# Side-chain swaps in a nanobody against a Tistrella thioesterase

The target was a thioesterase from Tistrella: MTAAPDHLPVQEGIVSMHPFVVRRTARWSDCDPAGVVYAGRFPLYMLDACHLFGEHVLKPALPPGISHRAPGKGIEMEFLSPLWPGDVFDIEIHPGGAGAHTTHLLIAARRADDGRPVFIGRVSSIRVSDEDRTVTMPVPPALCAVLDDQAARSGPLPEILHKLSPATRFAKG

The starting nanobody, numbered sequentially rather than by an antibody scheme: DVQLQESGGGLVQAGGSLRLSCAASGSIEEFQSLGWWRQAPGKEREFVARIINKDVIELADSVKGRFTISIDSAENTLALQMNRLKPEDTAVYYCFARDEYRYWGQGTQVTVSS

Co-folded model of the target and the binder:
């Protein structure tokens, strides 16, 4: 008889689909010598959550032959407050805009207990040819549709993300 | 900054027709995605119709054959022609446009009486 392994406290798990939210626990192994989560881990938390978004929101909704995956174009982040070992936090993902060749995801991470912001971010991807990754390709209409449907079902974009998505509006002052 | 304004809603008897229009403060043809969603009381917002890249038209199964979506370039509006309306079509209808950002209109009420 094989005993099931103990599960990590709050495994990386999906807790909502609309909006898409992933819950994690900060681990001691993620911390720096001061006993706080090393800020260099935050991009990895974000990208892991974006992978789950691709696998659970995009992949199931796309027609066969249209991949939800595309090379990264860029990452923007703002670190807002620390995490300590054992802290539980939620990573909320919203579709951002899409250009002719690019798509974006907007991400807010908050402590699960009190909602205090930990980081925000934007992950951008660019569509390229399967045959030559230096050749840009249009964003497939099916992907646009899936992202727009997800946005429509997720409610309003959290205000803390407005500076990443509507940055042009704020700059117009 | 883009503002969307719906018009053309109202009360109509089952089997009737309505035409919704959505005016944009900028050029409607600059958006990569344009569409209509609706929300009935106590229900989640649901997709009705969209145009992607001025070319790909999609309609929800519940409205195929009855609704038509189009761009009126001269009036700078997105239109939804709704024919053979049913009580189940009763909802607030929202105009949607997307470029780098997603924009929603205020909504227009459509009520279909039996």
């Amino acid at each position: 008889m094989t005993a099931a392994p103990d599960h990590l406290p709050v495994q990386e798990g999906i807790v909502s689909m609309h909006p898409f939210v992933v819950r994690r626990t900060a681990r001691w192994s993620d911390c720096d010598p001061a006993g706080v989560v090393y800020a260099g881990r935050f991009p990895l938390y974000m990208l892991d959550a974006c992978h789950l978004f691709g696998e659970h929101v995009l992949k199931p909704a796309l027609p066969p032959g249209i991949s939800h995956r595309a090379p990264g174009k860029g990452i923007e982040m703002e670190f807002l407050s620390p995490l300590w070992p054992g802290d539980v936090f939620d990573i909320e993902i919203h579709p951002g805009g899409a250009g002719a060749h690019t798509t974006h995801l907007l991400i807010a991470a908050r402590r699960a207990d009190d909602g205090r912001p930990v980081f925000i971010g934007r992950v951008s991807s660019i569509r390229v040819s399967d045959e030559d990754r230096t050749v840009t390709m249009p964003v497939p209409p099916a992907l646009c549709a899936v992202l727009d449907d997800q946005a429509a079902r997720s409610g309003p974009l959290p205000e803390i993300l407005h500076k990443l998505s509507p940055a042009t509006r704020f700059a117009k002052g | 900054d883009v503002q969307l304004q719906e018009s053309g809603g109202g009360l109509v008897q089952a089997g009737g027709s309505l035409r919704l229009s959505c005016a944009a403060s900028g050029s409607i043809e600059e958006f990569q995605s344009l569409g209509w969603w609706r929300q009935a009381p106590g229900k989640e917002r649901e997709f009705v119709a969209r145009i992607i890249n001025k070319d790909v038209i999609e309609l929800a199964d519940s409205v195929k054959g009855r609704f038509t979506i189009s761009i009126d370039s001269a009036e700078n509006t997105l239109a939804l022609q709704m024919n053979r309306l049913k009580p189940e079509d009763t909802a607030v209808y929202y105009c949607f446009a997307r470029d780098e950002y997603r924009y929603w209109g205020q909504g227009t009420q459509v009520t279909v009486s039996s």

Nothing here was measured: all structures and outcomes came from computational prediction.

## Trial 1: Phe96Arg

Phe96, in the binder's CDR3, rested against Asp148 on a target helix. From what the model said, Phe96Arg likely diminished binding severely. The variant could not be placed reliably on the target. Arginine might seem a natural partner for aspartate, but this spot may have needed the flat ring more than another charge.

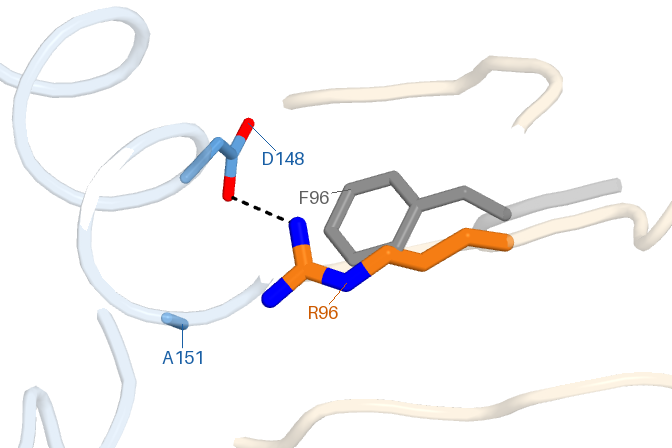
Phe96Arg beside the target's Asp148 and Ala151, with the old side chain in gray, the new one in orange and target residues in blue. These views use one predicted model apiece and draw its polar contacts as dashes; the text counts only contacts that most of the models share.

## Trial 2: Tyr101Leu

The binder's Tyr101, also in CDR3, lay against the target's Ser165 and Pro166 and hydrogen-bonded to the Ser165 backbone. Should Tyr101Leu be made, the model suggested, recognition of the target would continue essentially unaltered. Leucine only grazed Ser165, so the tyrosine's contacts had probably contributed little. The starting design remained the reference.

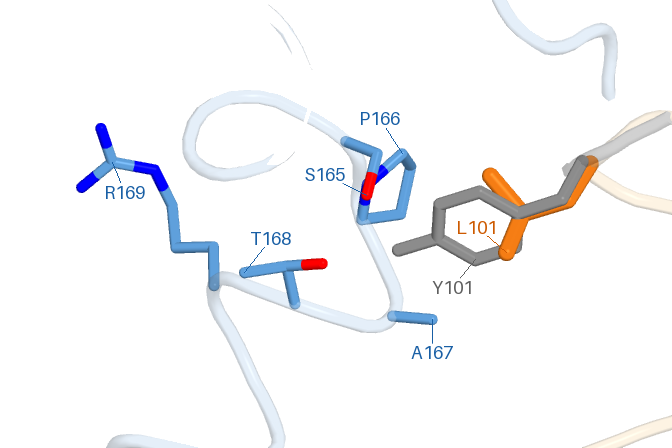
Tyr101Leu near the target's Ser165, Pro166 and Ala167.

## Trial 3: Arg98Asn

Arg98 in CDR3 formed a salt bridge with the target's Asp148, touched Cys144 and hydrogen-bonded to the backbone of Ala98 in a target loop. The Arg98Asn variant showed improved predicted binding and became the reference.

Asparagine hydrogen-bonded to Asp148, and the binder's Arg50 picked up a salt bridge to the same aspartate. The binder's Asp99 gained a backbone hydrogen bond with target Ala98, although its Arg102 lost bonds to the target backbone. A shorter side chain may have let CDR3 settle more comfortably against the loop.

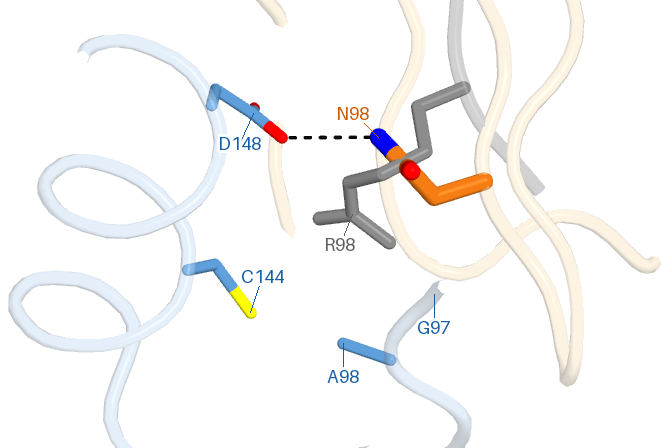
Arg98Asn among the target's Gly97, Ala98, Cys144 and Asp148.

## Trial 4: Gln32Trp

Gln32, in CDR1, touched the target's Ala98, Gly99 and Cys144. According to the prediction, Gln32Trp made the binder worse at holding the target. Tryptophan kept Ala98 and Gly99 and reached Ala100 and Pro138, but left Cys144, while the binder's Asp1 lost some contact with target Arg169. The contacts did not clearly explain the decline, and the swap was dropped.

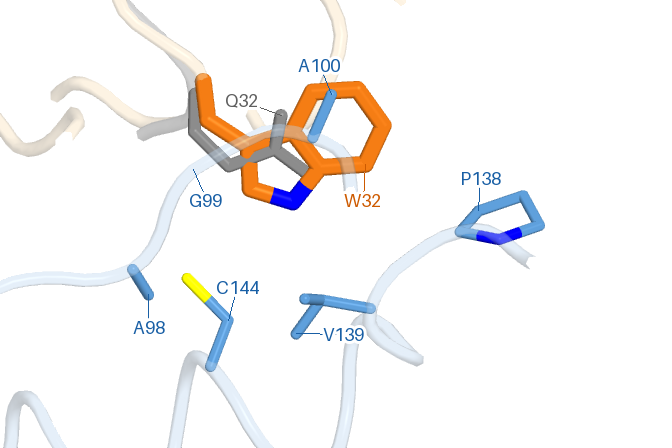
Gln32Trp beside the target's Ala98, Gly99, Ala100, Pro138 and Cys144.

## Trial 5: Arg50Asn

From CDR2, Arg50 lay across the target's Ala145 and formed salt bridges with Asp148 and Asp149. The Arg50Asn variant lost much of its predicted affinity. No credible complex emerged, probably because a short, neutral amide could neither reach those aspartates nor balance their charge.

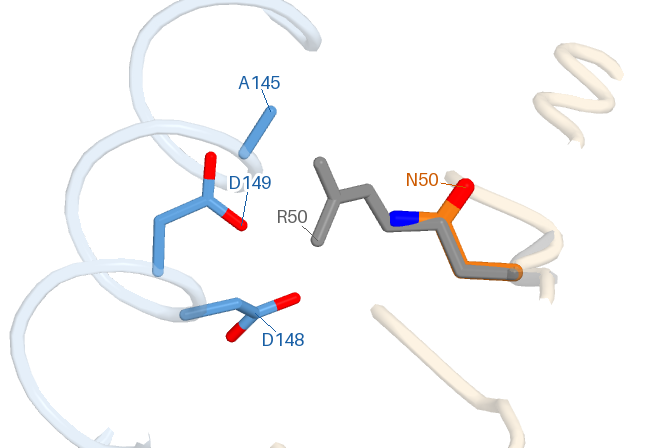
Arg50Asn laid onto the earlier design's pose, with the target's Ala145, Asp148 and Asp149.

## Trial 6: Asn98His

The binder's Asn98 hydrogen-bonded to the target's Asp148. From what the model said, Asn98His likely had no real effect on binding. Histidine kept that bond and touched Ala151, while the binder shifted its pose, bringing its framework Trp37 against target Arg153 and parting its Asp1 from target Arg169. Gains and losses apparently balanced, and asparagine stayed.

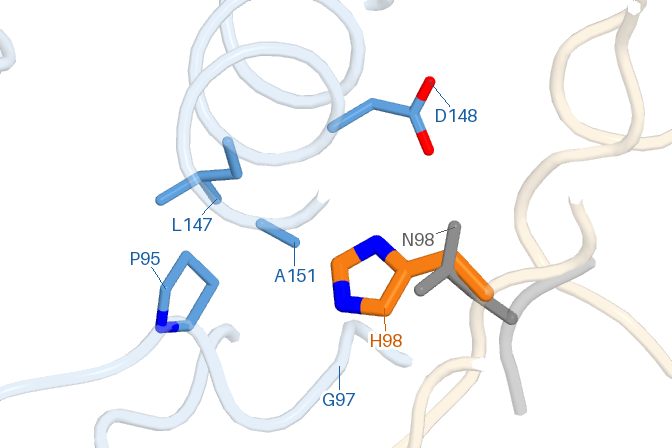
Asn98His with the old binder laid onto the new pose, near the target's Gly97, Asp148 and Ala151.

## Trial 7: Ser33Arg

Ser33 in CDR1 made only light contact with the target's Asp148. Should Ser33Arg be made, recognition of the target was expected to deteriorate sharply. The model found no convincing way to dock the variant. With the binder's Arg50 and Arg102 already around Asp148, there may have been no room for another long, positive side chain.

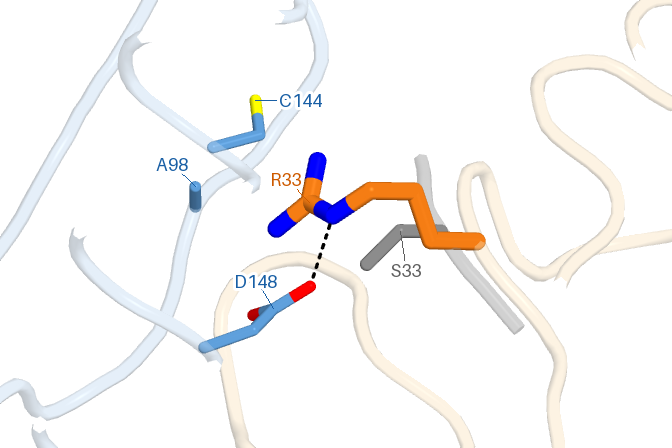
Ser33Arg near the target's Ala98, Cys144 and Asp148.

## Trial 8: Arg50Lys

The binder's Arg50 still covered the target's Ala145 and paired with Asp148 and Asp149. The Arg50Lys variant showed greatly reduced binding in the prediction. Although lysine kept the charge, the binder had no dependable pose. Together with the asparagine result, this suggested a need for arginine's reach and its broad guanidinium group, which can hydrogen-bond in several directions within a plane.

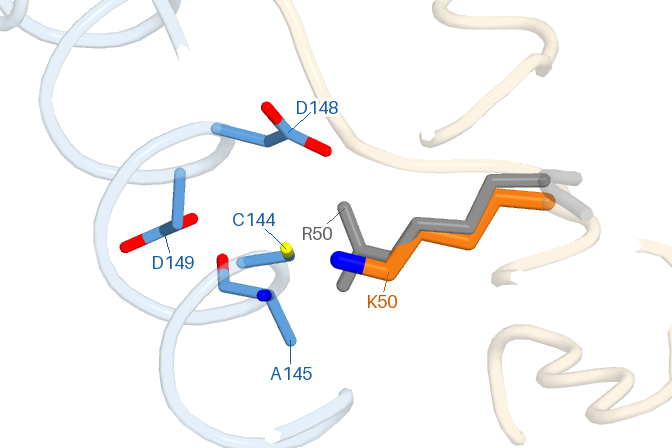
Arg50Lys facing the target's Ala145, Asp148 and Asp149.

## Trial 9: Asn98Ser

Asn98 of the binder retained its hydrogen bond to the target's Asp148. According to the prediction, Asn98Ser made the binder no better or worse at holding the target. Serine bonded to the backbone of target Ala98 instead, and the binder's Arg50 lost its bridge to Asp148. With asparagine, histidine and serine performing alike, the earlier gain probably came from removing arginine rather than from any particular bond. The reference kept Asn98.

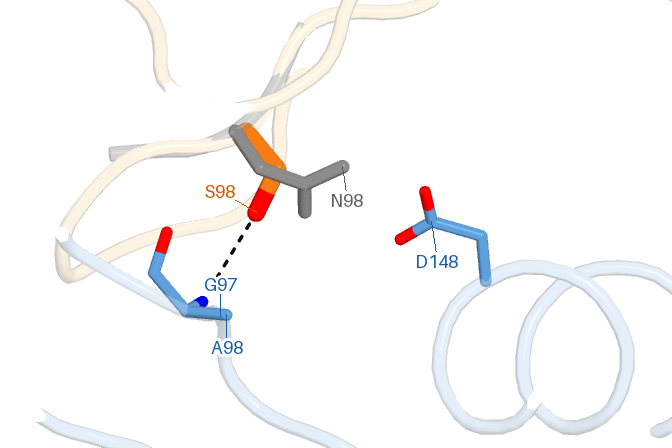
Asn98Ser between the target's Gly97, Ala98 and Asp148.

## Trial 10: Tyr101Trp

In the reference, the binder's Tyr101 touched the target's Arg122, Ser165 and Pro166. The Tyr101Trp variant gained predicted affinity and became the new reference.

Tryptophan left Arg122, kept Ser165 and Pro166, and reached Leu106, Leu157, His162 and Leu164. Its larger ring system seemed to fill a mostly hydrophobic pocket that neither tyrosine nor leucine had exploited. That apparently outweighed the loss of salt bridges from binder Asp1 to target Arg169 and from binder Arg50 to target Asp148.

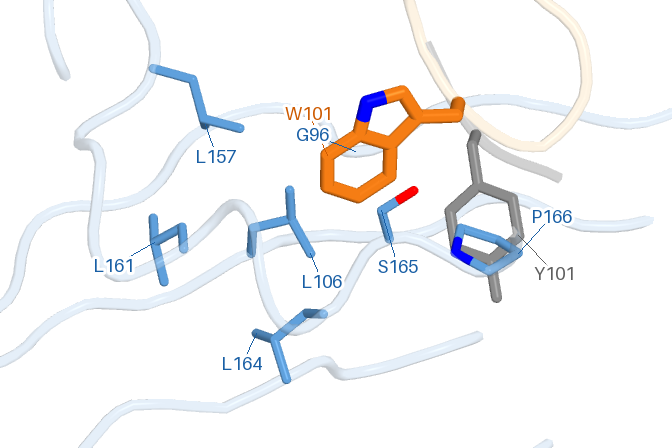
Tyr101Trp with the target's Leu106, Leu157, Leu164, Ser165 and Pro166.

## Trial 11: Ser33Arg

In the Trp101 reference, the binder's Ser33 hydrogen-bonded to the target's Asp148. From what the model said, Ser33Arg likely diminished binding drastically here too. The placement was again uncertain, suggesting that a better grip elsewhere could not make up for crowding beside the aspartate.

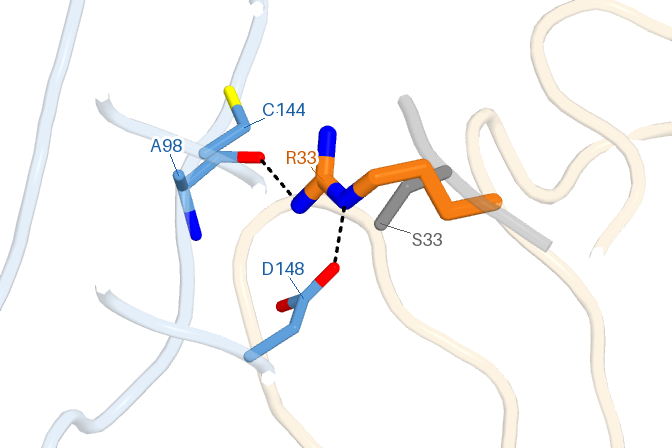
Ser33Arg with the target's Ala98, Cys144 and Asp148.

## Trial 12: Trp101Asn

The binder's Trp101 sat among the target's Leu106, Leu157, His162, Leu164, Ser165 and Pro166. Should Trp101Asn be made, the model indicated, recognition would deteriorate badly. Asparagine touched only Ser165, and its hydrogen bond there was presumably poor compensation for leaving the leucines uncovered.

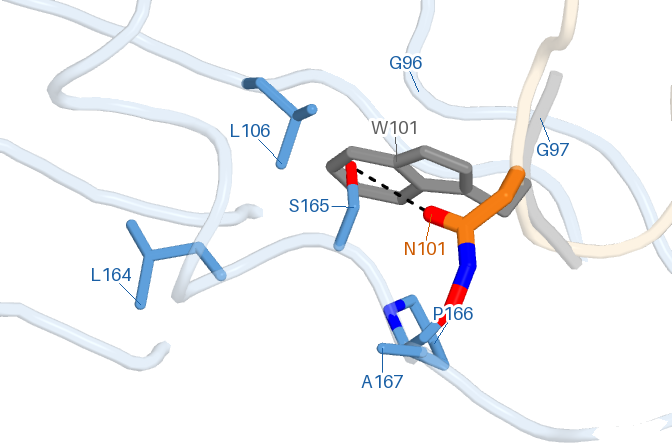
Trp101Asn near the target's Leu106, Leu164, Ser165 and Pro166.

## Trial 13: Ile52Leu

Ile52 in CDR2 leaned on Pro141, Cys144 and Ala145 of the target helix. The Ile52Leu variant showed practically unchanged predicted binding. Leucine covered the same residues, so this nonpolar patch seemed indifferent to where the side chain branched. The reference kept isoleucine.

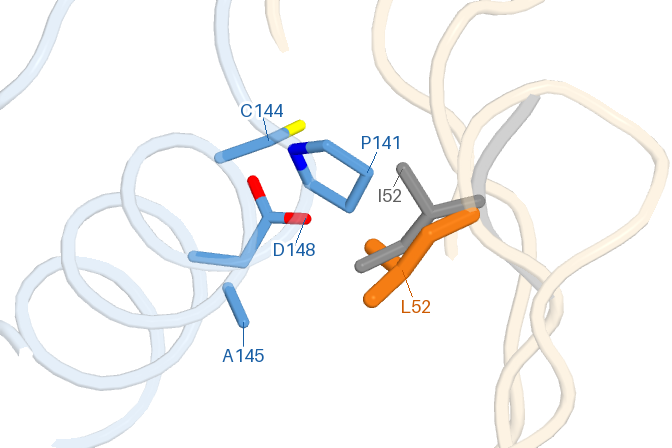
Ile52Leu against the target's Pro141, Cys144 and Ala145.

## Trial 14: Arg102Asp

Arg102 in CDR3 touched the target's Pro95, Gly97, Leu147 and Ala151, hydrogen-bonded to the Pro95 backbone and formed a salt bridge with Asp148. According to the prediction, Arg102Asp made the binder far worse at holding the target. No trustworthy binding mode remained. Aspartate probably left the space between strand and helix unfilled while bringing a repelling charge toward Asp148.

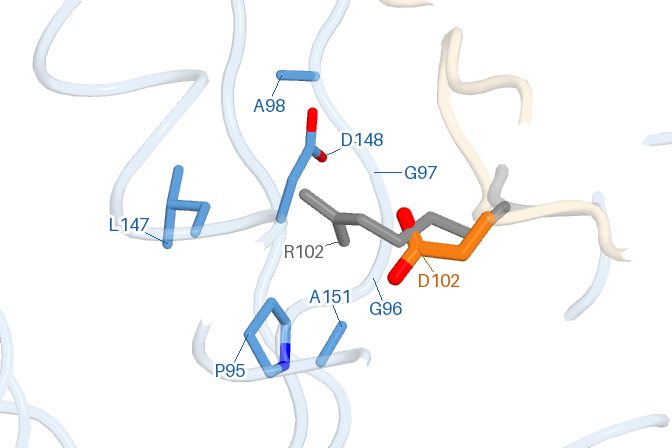
Arg102Asp laid onto the earlier design's pose, with the target's Pro95, Gly97, Leu147, Asp148 and Ala151.

## Trial 15: Trp101Leu

The binder's Trp101 still occupied the pocket lined by the target's Leu106, Leu157 and Leu164. The Trp101Leu variant lost a great deal of predicted affinity. Leucine contacted only Ser165, and the binder's Arg102 slipped off target Gly97. Hydrophobicity without reach seemed insufficient. Leucine had been a neutral replacement in trial 2, but the tyrosine it replaced then was not filling the pocket either.

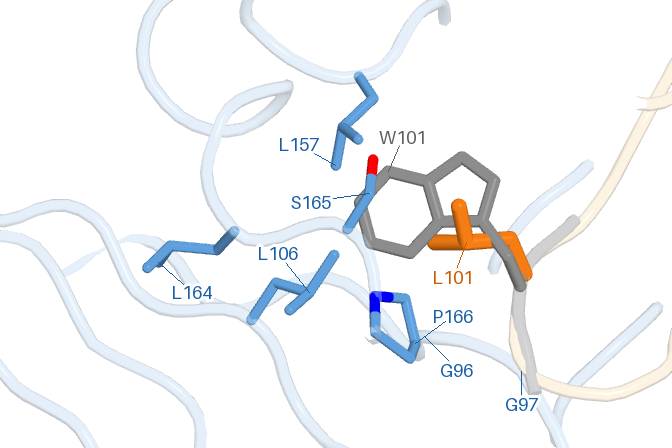
Trp101Leu with the target's Leu106, Leu157, Leu164 and Ser165.

## Trial 16: Arg102Tyr

The binder's Arg102 spanned the gap from the target's Pro95 and Gly97 to Leu147 and Ala151, pairing with Asp148. From what the model said, Arg102Tyr likely enhanced binding, and the swap was kept.

Tyrosine lay along Pro95, Gly96 and Gly97, touched Ala151, and hydrogen-bonded to Asp148 and the Leu147 backbone. The binder's Asn98 also regained its bond to Asp148. Positive charge was apparently dispensable here: a flat ring probably suited the exposed glycine backbone, while the hydroxyl satisfied polar groups on the helix.

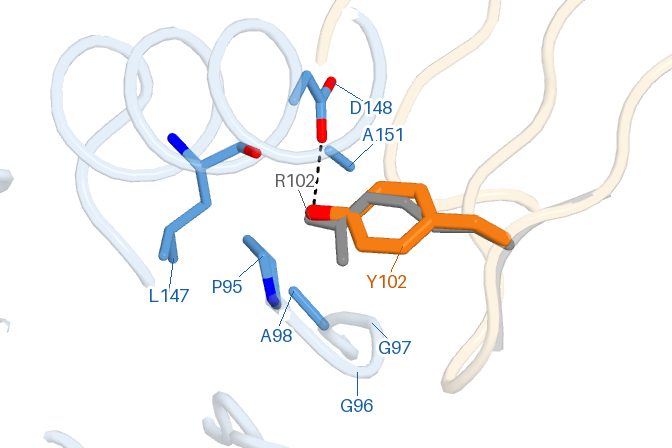
Arg102Tyr between the target's Pro95, Gly96, Gly97, Leu147, Asp148 and Ala151.

## The final design

The best design carried Arg98Asn, Tyr101Trp and Arg102Tyr. It was predicted to bind far better than the starting nanobody, with a confidently modelled interface.

Its sequence: DVQLQESGGGLVQAGGSLRLSCAASGSIEEFQSLGWWRQAPGKEREFVARIINKDVIELADSVKGRFTISIDSAENTLALQMNRLKPEDTAVYYCFANDEWYYWGQGTQVTVSS

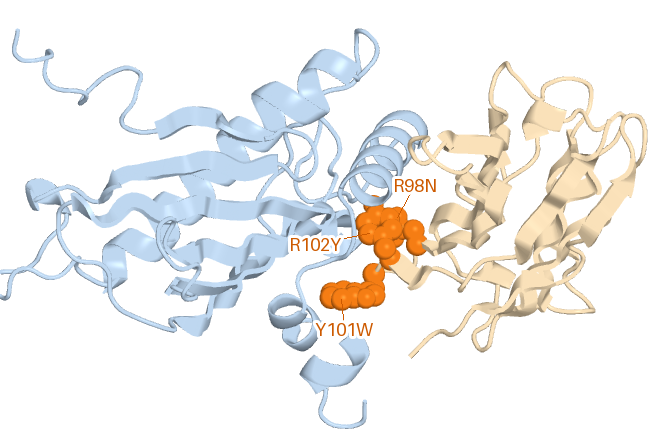
The final complex, with the target in pale blue, the binder in pale orange and the side chains that differ from the start as orange spheres.

## What this target wants

The predictions favored a binder that surrounded the target's Asp148 with hydrogen bonds while covering nearby nonpolar surfaces. In CDR3, that meant tryptophan at 101 for the leucine-lined pocket, tyrosine at 102 between strand and helix, phenylalanine at 96, and a polar residue shorter than arginine at 98. In CDR2, they favored arginine at 50, paired with the target's Asp149, and either isoleucine or leucine at 52. In CDR1, serine at 33 and glutamine at 32 were preferred to the bulkier alternatives tried.

The predictions argued against crowding Asp148 with arginines at binder positions 33, 96 or 98, placing a negative charge at 102, shrinking Trp101, or replacing Arg50, even with lysine. Around this acidic helix, size and shape appeared to matter at least as much as opposite charge.